Q: What is the target, and where does the binder sit on it?

A: It is a WhiB family transcriptional regulator from Streptomyces, possibly just one domain of it. A 94-residue helical minibinder lies across a patch of helices and loops that mixes hydrophobic and acidic side chains. All the structures and binding outcomes here are computed, and none is measured.

Q: The target sequence is MTGTTWRDHAACRTEDPDLFFPLGTDGTWALQIEQAKDVCRRCPVAEACLTYASAHHVSDGIFGGLTSWERRSIERRKARGRCEPEYPHPATSLAEALERRTTPTDDGHLLWTGVSHVSFHGQRYTGARASFLLAHGREPVGIVRRTCTTRGCVHGEHIADQEMRDTEDVCGSRKGYHRHRARGEDACEACRIANTQEGRRLRATGSTKAAA

The starting binder, our first baseline, is SSSFLSRFSPSKREIVIDLLRKLSKELKYKKNLSEEELRRVTEERVREARERGLSREDIKIFLRFAADNPHRFVNKPEVVELFKRVVREILREV

Modelled complex:
Amino acid sequence: MTGTTWRDHAACRTEDPDLFFPLGTDGTWALQIEQAKDVCRRCPVAEACLTYASAHHVSDGIFGGLTSWERRSIERRKARGRCEPEYPHPATSLAEALERRTTPTDDGHLLWTGVSHVSFHGQRYTGARASFLLAHGREPVGIVRRTCTTRGCVHGEHIADQEMRDTEDVCGSRKGYHRHRARGEDACEACRIANTQEGRRLRATGSTKAAA
Amino acid sequence: SSSFLSRFSPSKREIVIDLLRKLSKELKYKKNLSEEELRRVTEERVREARERGLSREDIKIFLRFAADNPHRFVNKPEVVELFKRVVREILREV
């Protein structure tokens, strides 16, 4: 590992090393912990420091603004699929908060990589709801659902709320047939034809999916 | 954390804290630490512990803590493994 290069820029390298190695969590140790965290908050390499501590399973000390207990708690939640990395500083926008928990794909999808909500300014959002708000500039109505076939995608153009689904033109499909029935109206000719064709395919193939 | 210090009587806790700080100051940012230097410094802290009234069991608790928490004392990954080995060897000799 070439990890000593980032250490040359660490805010803590000129401090008493003992500051970052408290021996308890309460009383005077709590004050020491907050003092050490203040140094880490101004550290330009806090993320590299935290990455080092994770990679090397560092069991003690404050690295990247987190105590060893906080790092262990994060690692336990990650092992159970319940946790995202703790960042040294809060996101400065909802877009940044979402970006931290998503990964774009080469084929134009945006995969949710988090295990819980995006929190911003005291509000909690699912990844899909945060993405909807950013993409459409309004709060979603009802459940936000994926419209593409890529599991886990939360790309703003690949999600829809209930209002969008209710206004979608689905005539000429089995979905449109069922929508007519749910509204208590007769299905239009295109929807009746599509529904009949779906039944024919099911009997022939065991699938209701339309041929591409 | 607090359970480590709780293994010592209150009067011994200040001695243990001081010894940990000395060991850290002697090693933390030193360049080119050798096995010989790691052994020498650690053995000196063990001798000081005895002189200040820590029991054999107290010294074993101290050394186990140091071996389990090497990043408190040394930085480089290769020195970390060397430090752990040296401390565990000294622990067996106590």

What happens with L20->K? The binder's L20, in helix 2, rests against target L23.

A: It scores far below the baseline, and the model cannot place the binder reliably. A charged lysine probably suits this leucine-to-leucine contact poorly, and it may also disturb the binder's own packing.

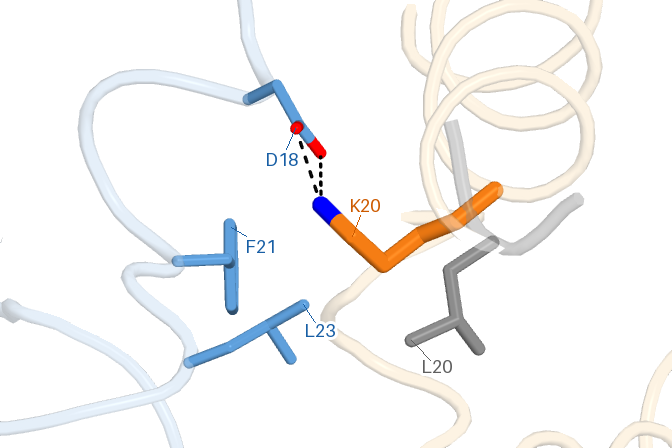
The L20->K site with target D18, F21 and L23, showing the old side chain in gray, the new one in orange and target residues in blue. The close-ups each come from a single predicted structure, whose polar contacts are dashed; the text counts only contacts that most of the models share.

Q: What about N75->W? This loop asparagine makes a backbone hydrogen bond to target Y52.

A: Computed binding goes up, so W75 joins the baseline. It lies against target W6, R7 and A10 and makes a backbone hydrogen bond to R7. Binder P77 shifts from target H56 to T4 and R7, binder K25 gains a salt bridge to target D16, and binder L5 leaves target W29. The broad indole ring likely helps by covering surface near the target's N-terminus that asparagine leaves unused.

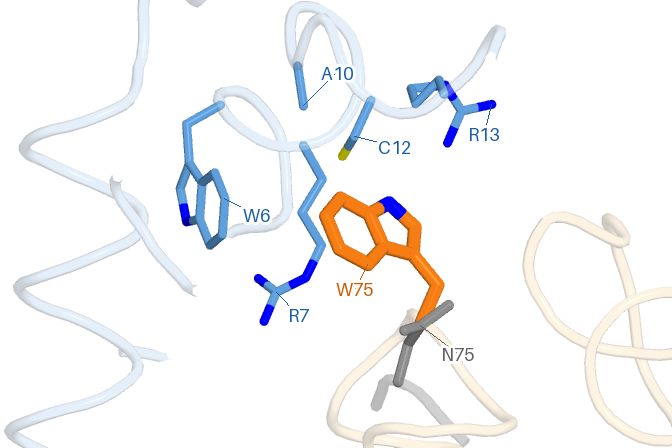
N75->W with target W6, R7, A10, C12 and R13.

Q: And Y29->L? In the baseline, this loop tyrosine lies against target R13 and P17 and hydrogen-bonds to the backbone of target C12.

A: That is expected to hurt, so Y29 stays. Leucine makes no lasting contact, and binder W75 loses target A10 and its backbone bond to R7, bonding to Y52 instead. Tyrosine's reach and hydroxyl seem to help hold this side of the interface in position.

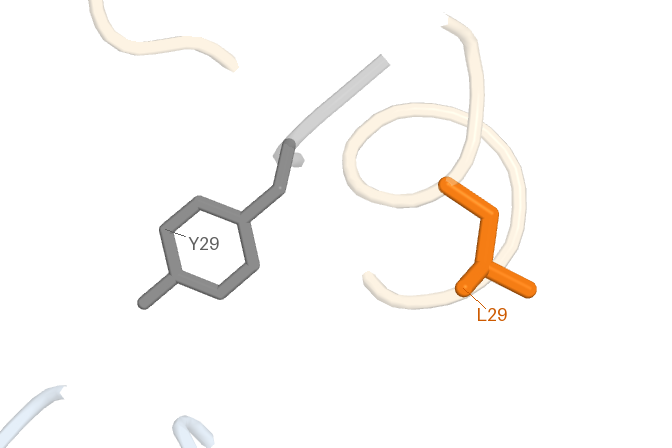
Y29->L, with the old binder laid onto the new pose and no target residue near enough to draw.

Q: How do L20->H and F65->V fare together? Both old residues touch target L23, with F65 reaching from helix 4.

A: The pair scores below the baseline and is dropped. Neither new side chain keeps a hold on the target. Binder R72 also loses target L23, and binder I17 loses target W29. Thinner hydrophobic cover around L23 is a plausible cause, though the two swaps' effects cannot be separated.

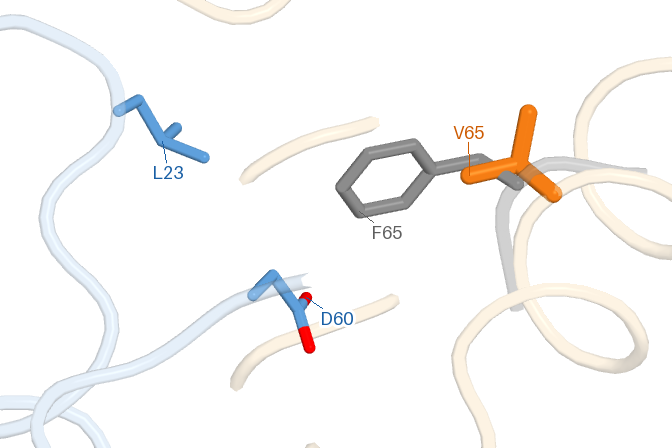
F65->V with target L23 and D60.

Q: What does F65->K do alone, at that same contact with target L23?

A: Computed binding is about unchanged, and the baseline keeps F65. Lysine gives up L23 and forms a salt bridge with target D60, while binder R72 again loses L23. The new charge pair may offset the lost packing. Position 65 apparently does not need an aromatic ring.

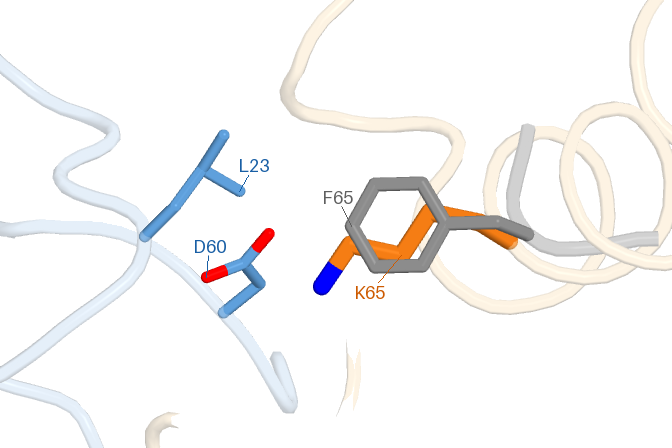
F65->K with target L23 and D60.

Q: Take K28->F with I61->E. The binder's K28, in a loop, touches target P17, while I61 in helix 4 has no regular target contact.

A: The calculation disfavors this pair, and neither is kept. F28 still touches P17, and E61 finds no partner. Binder R72, W75 and P77 lose target L23, A10 and R7, respectively. Glutamate might unsettle the binder's helix packing, but this step cannot single out either swap.

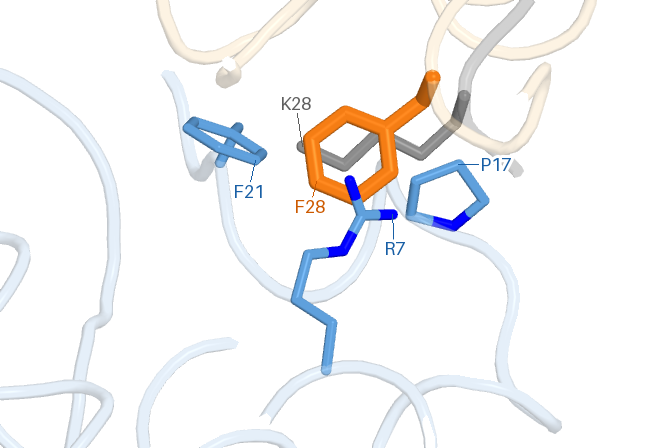
K28->F with target R7, P17 and F21.

Q: What about R72->Y? This loop arginine forms salt bridges with target D18 and D60, hydrogen-bonds to the backbone of target F21, and lies against F21 and L23.

A: It is predicted to weaken binding greatly, so R72 stays. No dependable placement of the binder emerges. Arginine's positively charged guanidinium group can donate hydrogen bonds in several directions, and neutral tyrosine presumably cannot tie the aspartates and the backbone together in that way.

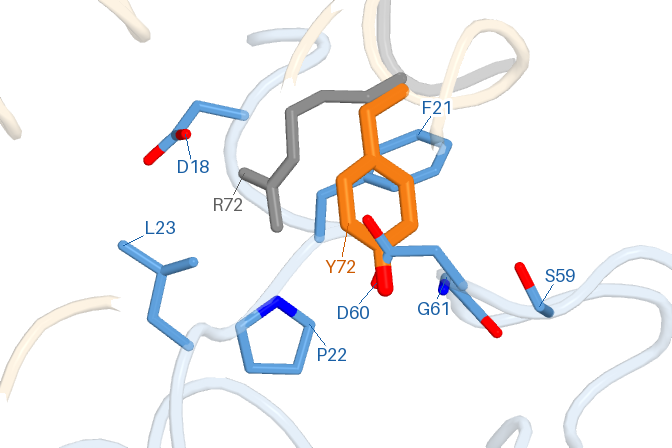
R72->Y laid onto the earlier design's pose, with target D18, F21, P22, L23, S59, D60 and G61.

Q: And K28->R with F65->P, where the old residues meet target P17 and L23, respectively?

A: Computed binding goes down sharply, and the baseline stands. R28 touches target P17 and F21, but P65 has no lasting contact. Binder R72, W75 and P77 lose some packing, although binder L5 gains target W29 and binder N69 gains target S59. Proline lacks the backbone NH that a helix relies on, so distortion of helix 4 is a reasonable suspect, though it is not tested alone.

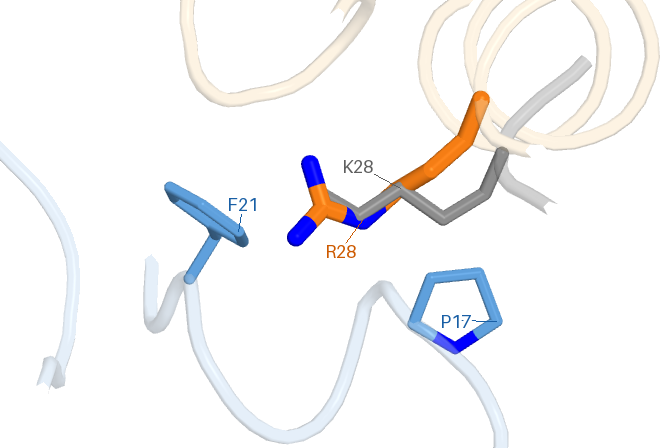
K28->R with target P17 and F21.

Q: How about D68->S? This helix 4 aspartate only grazes target S59.

A: It scores level with the baseline and is not adopted. Serine brushes S59 just as lightly, which suggests that this side chain contributes little to the interface.

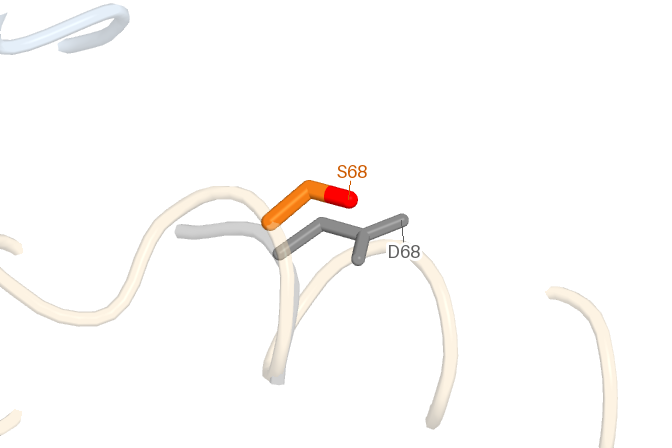
D68->S, with no target residue near enough to draw.

Q: Consider L5->V with R72->K. The binder's L5, in helix 1, touches target L23, and R72 has its network with target D18, D60, F21 and L23.

A: Together they are expected to hurt badly, and both are discarded. The model finds no trustworthy binding arrangement. Lysine keeps the charge but lacks arginine's flat, forked tip, so it may fail to sustain the network. That would fit the tyrosine result, although the shorter valine could share the blame.

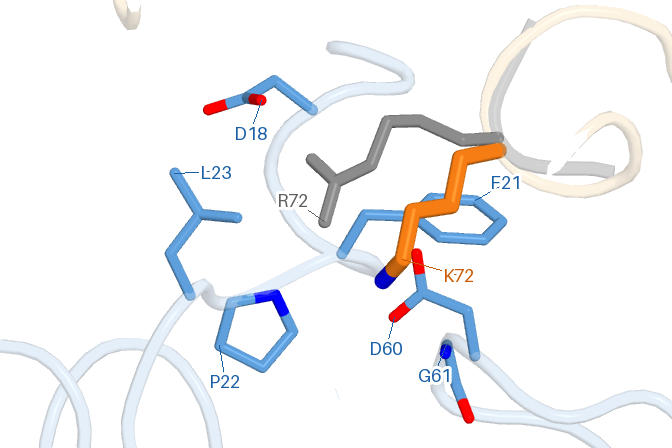
R72->K laid onto the earlier design's pose, with target D18, F21, P22, L23, D60 and G61.

Q: What does S1->I do? The binder's N-terminal serine touches target W69.

A: The calculation shows no real preference, so S1 remains. Isoleucine only skims target L23 and G24, and binder P77 loses target T4. The chain end is probably too mobile to make much use of a hydrophobic side chain.

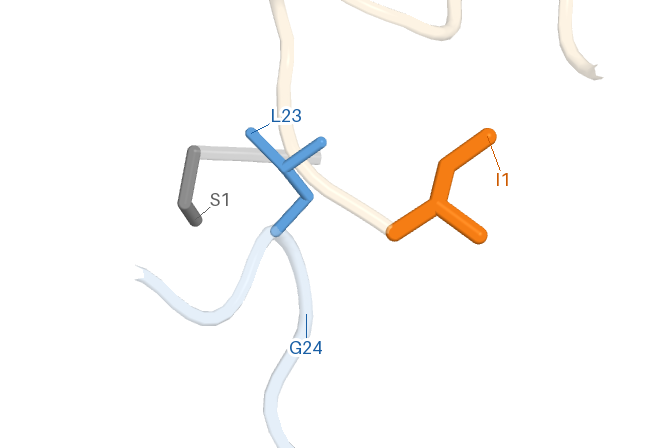
S1->I, with the old binder laid onto the new pose, beside target L23 and G24.

Q: And N69->R with V79->L? The binder's N69, in a loop, lies against target D60, while V79 in helix 5 makes no regular target contact.

A: This pair scores above the baseline, and both swaps are carried forward. R69 still lies against D60, with no salt bridge identified, L79 has no lasting target contact, and binder R72 loses target L23. The contacts do not explain the gain. A positive charge near D60 or better packing inside the binder could contribute, but neither swap can be credited alone.

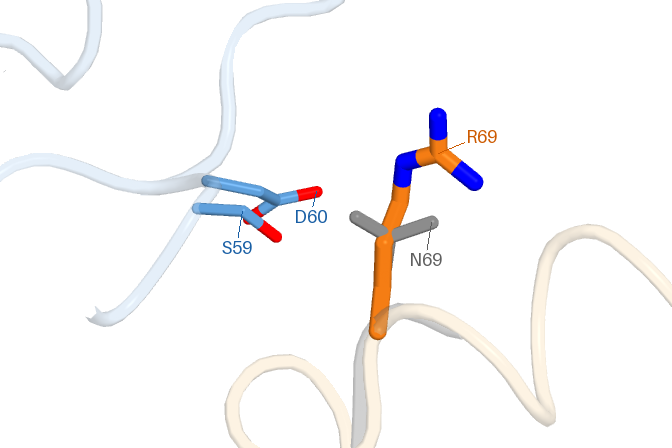
N69->R with target S59 and D60.

Q: What about K28->F by itself on this baseline, where the lysine still touches target P17?

A: It is predicted to weaken binding, so K28 stays. Phenylalanine reaches target P17 and F21, but binder K25 loses P17 and binder R72 loses its salt bridge to target D18. The ring may nudge the neighboring contacts out of place, costing more than its added packing earns. It could also account for part of the earlier drop with I61->E.

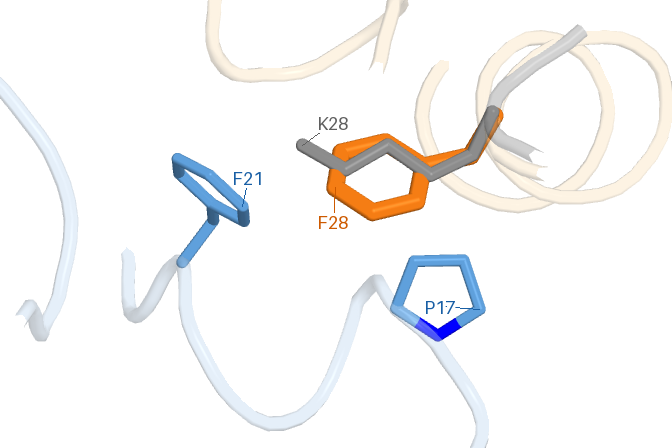
K28->F with target P17 and F21.

Q: How does K76->Y fare? This loop lysine, next to binder W75, has no regular target contact.

A: The calculation favors it, and Y76 enters the baseline. It lies against target R7 and hydrogen-bonds to target D8 and R13. Binder K31 gains a salt bridge to D8 and W75 gains a hydrogen bond to R7's backbone, while binder K25 loses target D16 and P17. Tyrosine likely suits this spot because its ring can rest on arginine while its hydroxyl both donates and accepts hydrogen bonds. Lysine may also have been repelled by those arginines.

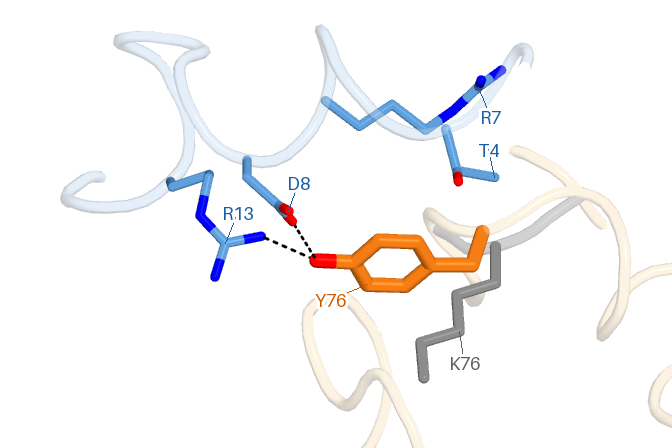
K76->Y with target T4, R7, D8 and R13.

Q: And R21->N with K25->W, both in helix 2? The binder's R21 lies against target D18, and K25 just brushes target P17.

A: Computed binding goes down, and neither is kept. N21 still touches D18, and W25 covers target D16 and P17, but binder R72 loses its salt bridge to D18. Removing positive charges beside these aspartates may cost more than the ring adds, though the swaps are not separated.

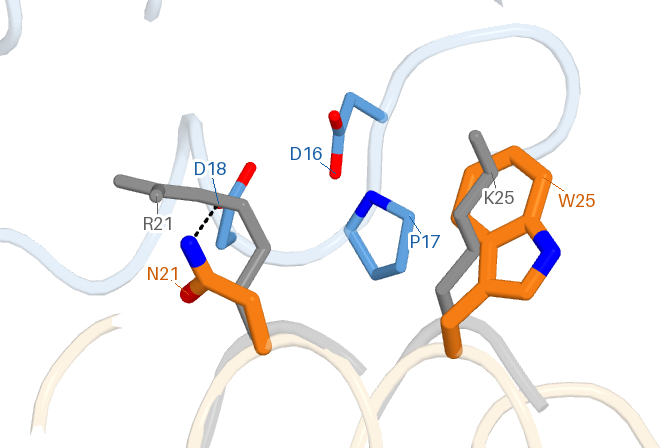
R21->N and K25->W with target D16, P17 and D18.

Q: Which design comes out best overall?

A: The one carrying N69->R, N75->W, K76->Y and V79->L. It scores far above the starting binder, and its interface is predicted with confidence.

Its sequence is SSSFLSRFSPSKREIVIDLLRKLSKELKYKKNLSEEELRRVTEERVREARERGLSREDIKIFLRFAADRPHRFVWYPELVELFKRVVREILREV

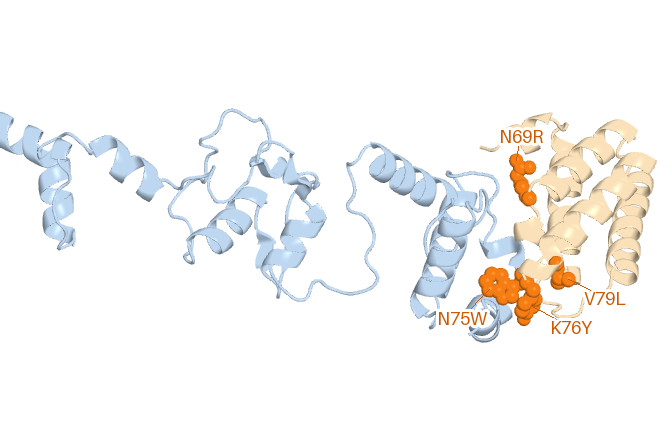
The whole final complex, with the target in pale blue, the binder in pale orange and the side chains that differ from the start as orange spheres.

Q: So what does this target want from a binder?

A: The predictions favor arginine at binder position 72, linking target D18, D60 and the F21 backbone, and leucine at 20 against target L23. They favor aromatics that can hydrogen-bond along the target's N-terminal stretch: Y29 at target C12, R13 and P17, W75 at target W6, R7, A10 and C12, and Y76 at target R7, D8 and R13. Keeping binder R21, K25 and K28 near the acidic patch around target D16 and D18 also looks preferable, and binder R69 and L79 are supported only as a pair.

Binder positions 1 and 68 tolerate the swaps tried, and 65 accepts lysine. The calculations argue against a charge at 20, leucine at 29, replacing R72 and, less directly, proline in helix 4. They also disfavor phenylalanine at 28 and the N21 and W25 pair, where extra packing comes with the loss of binder R72's salt bridge to target D18.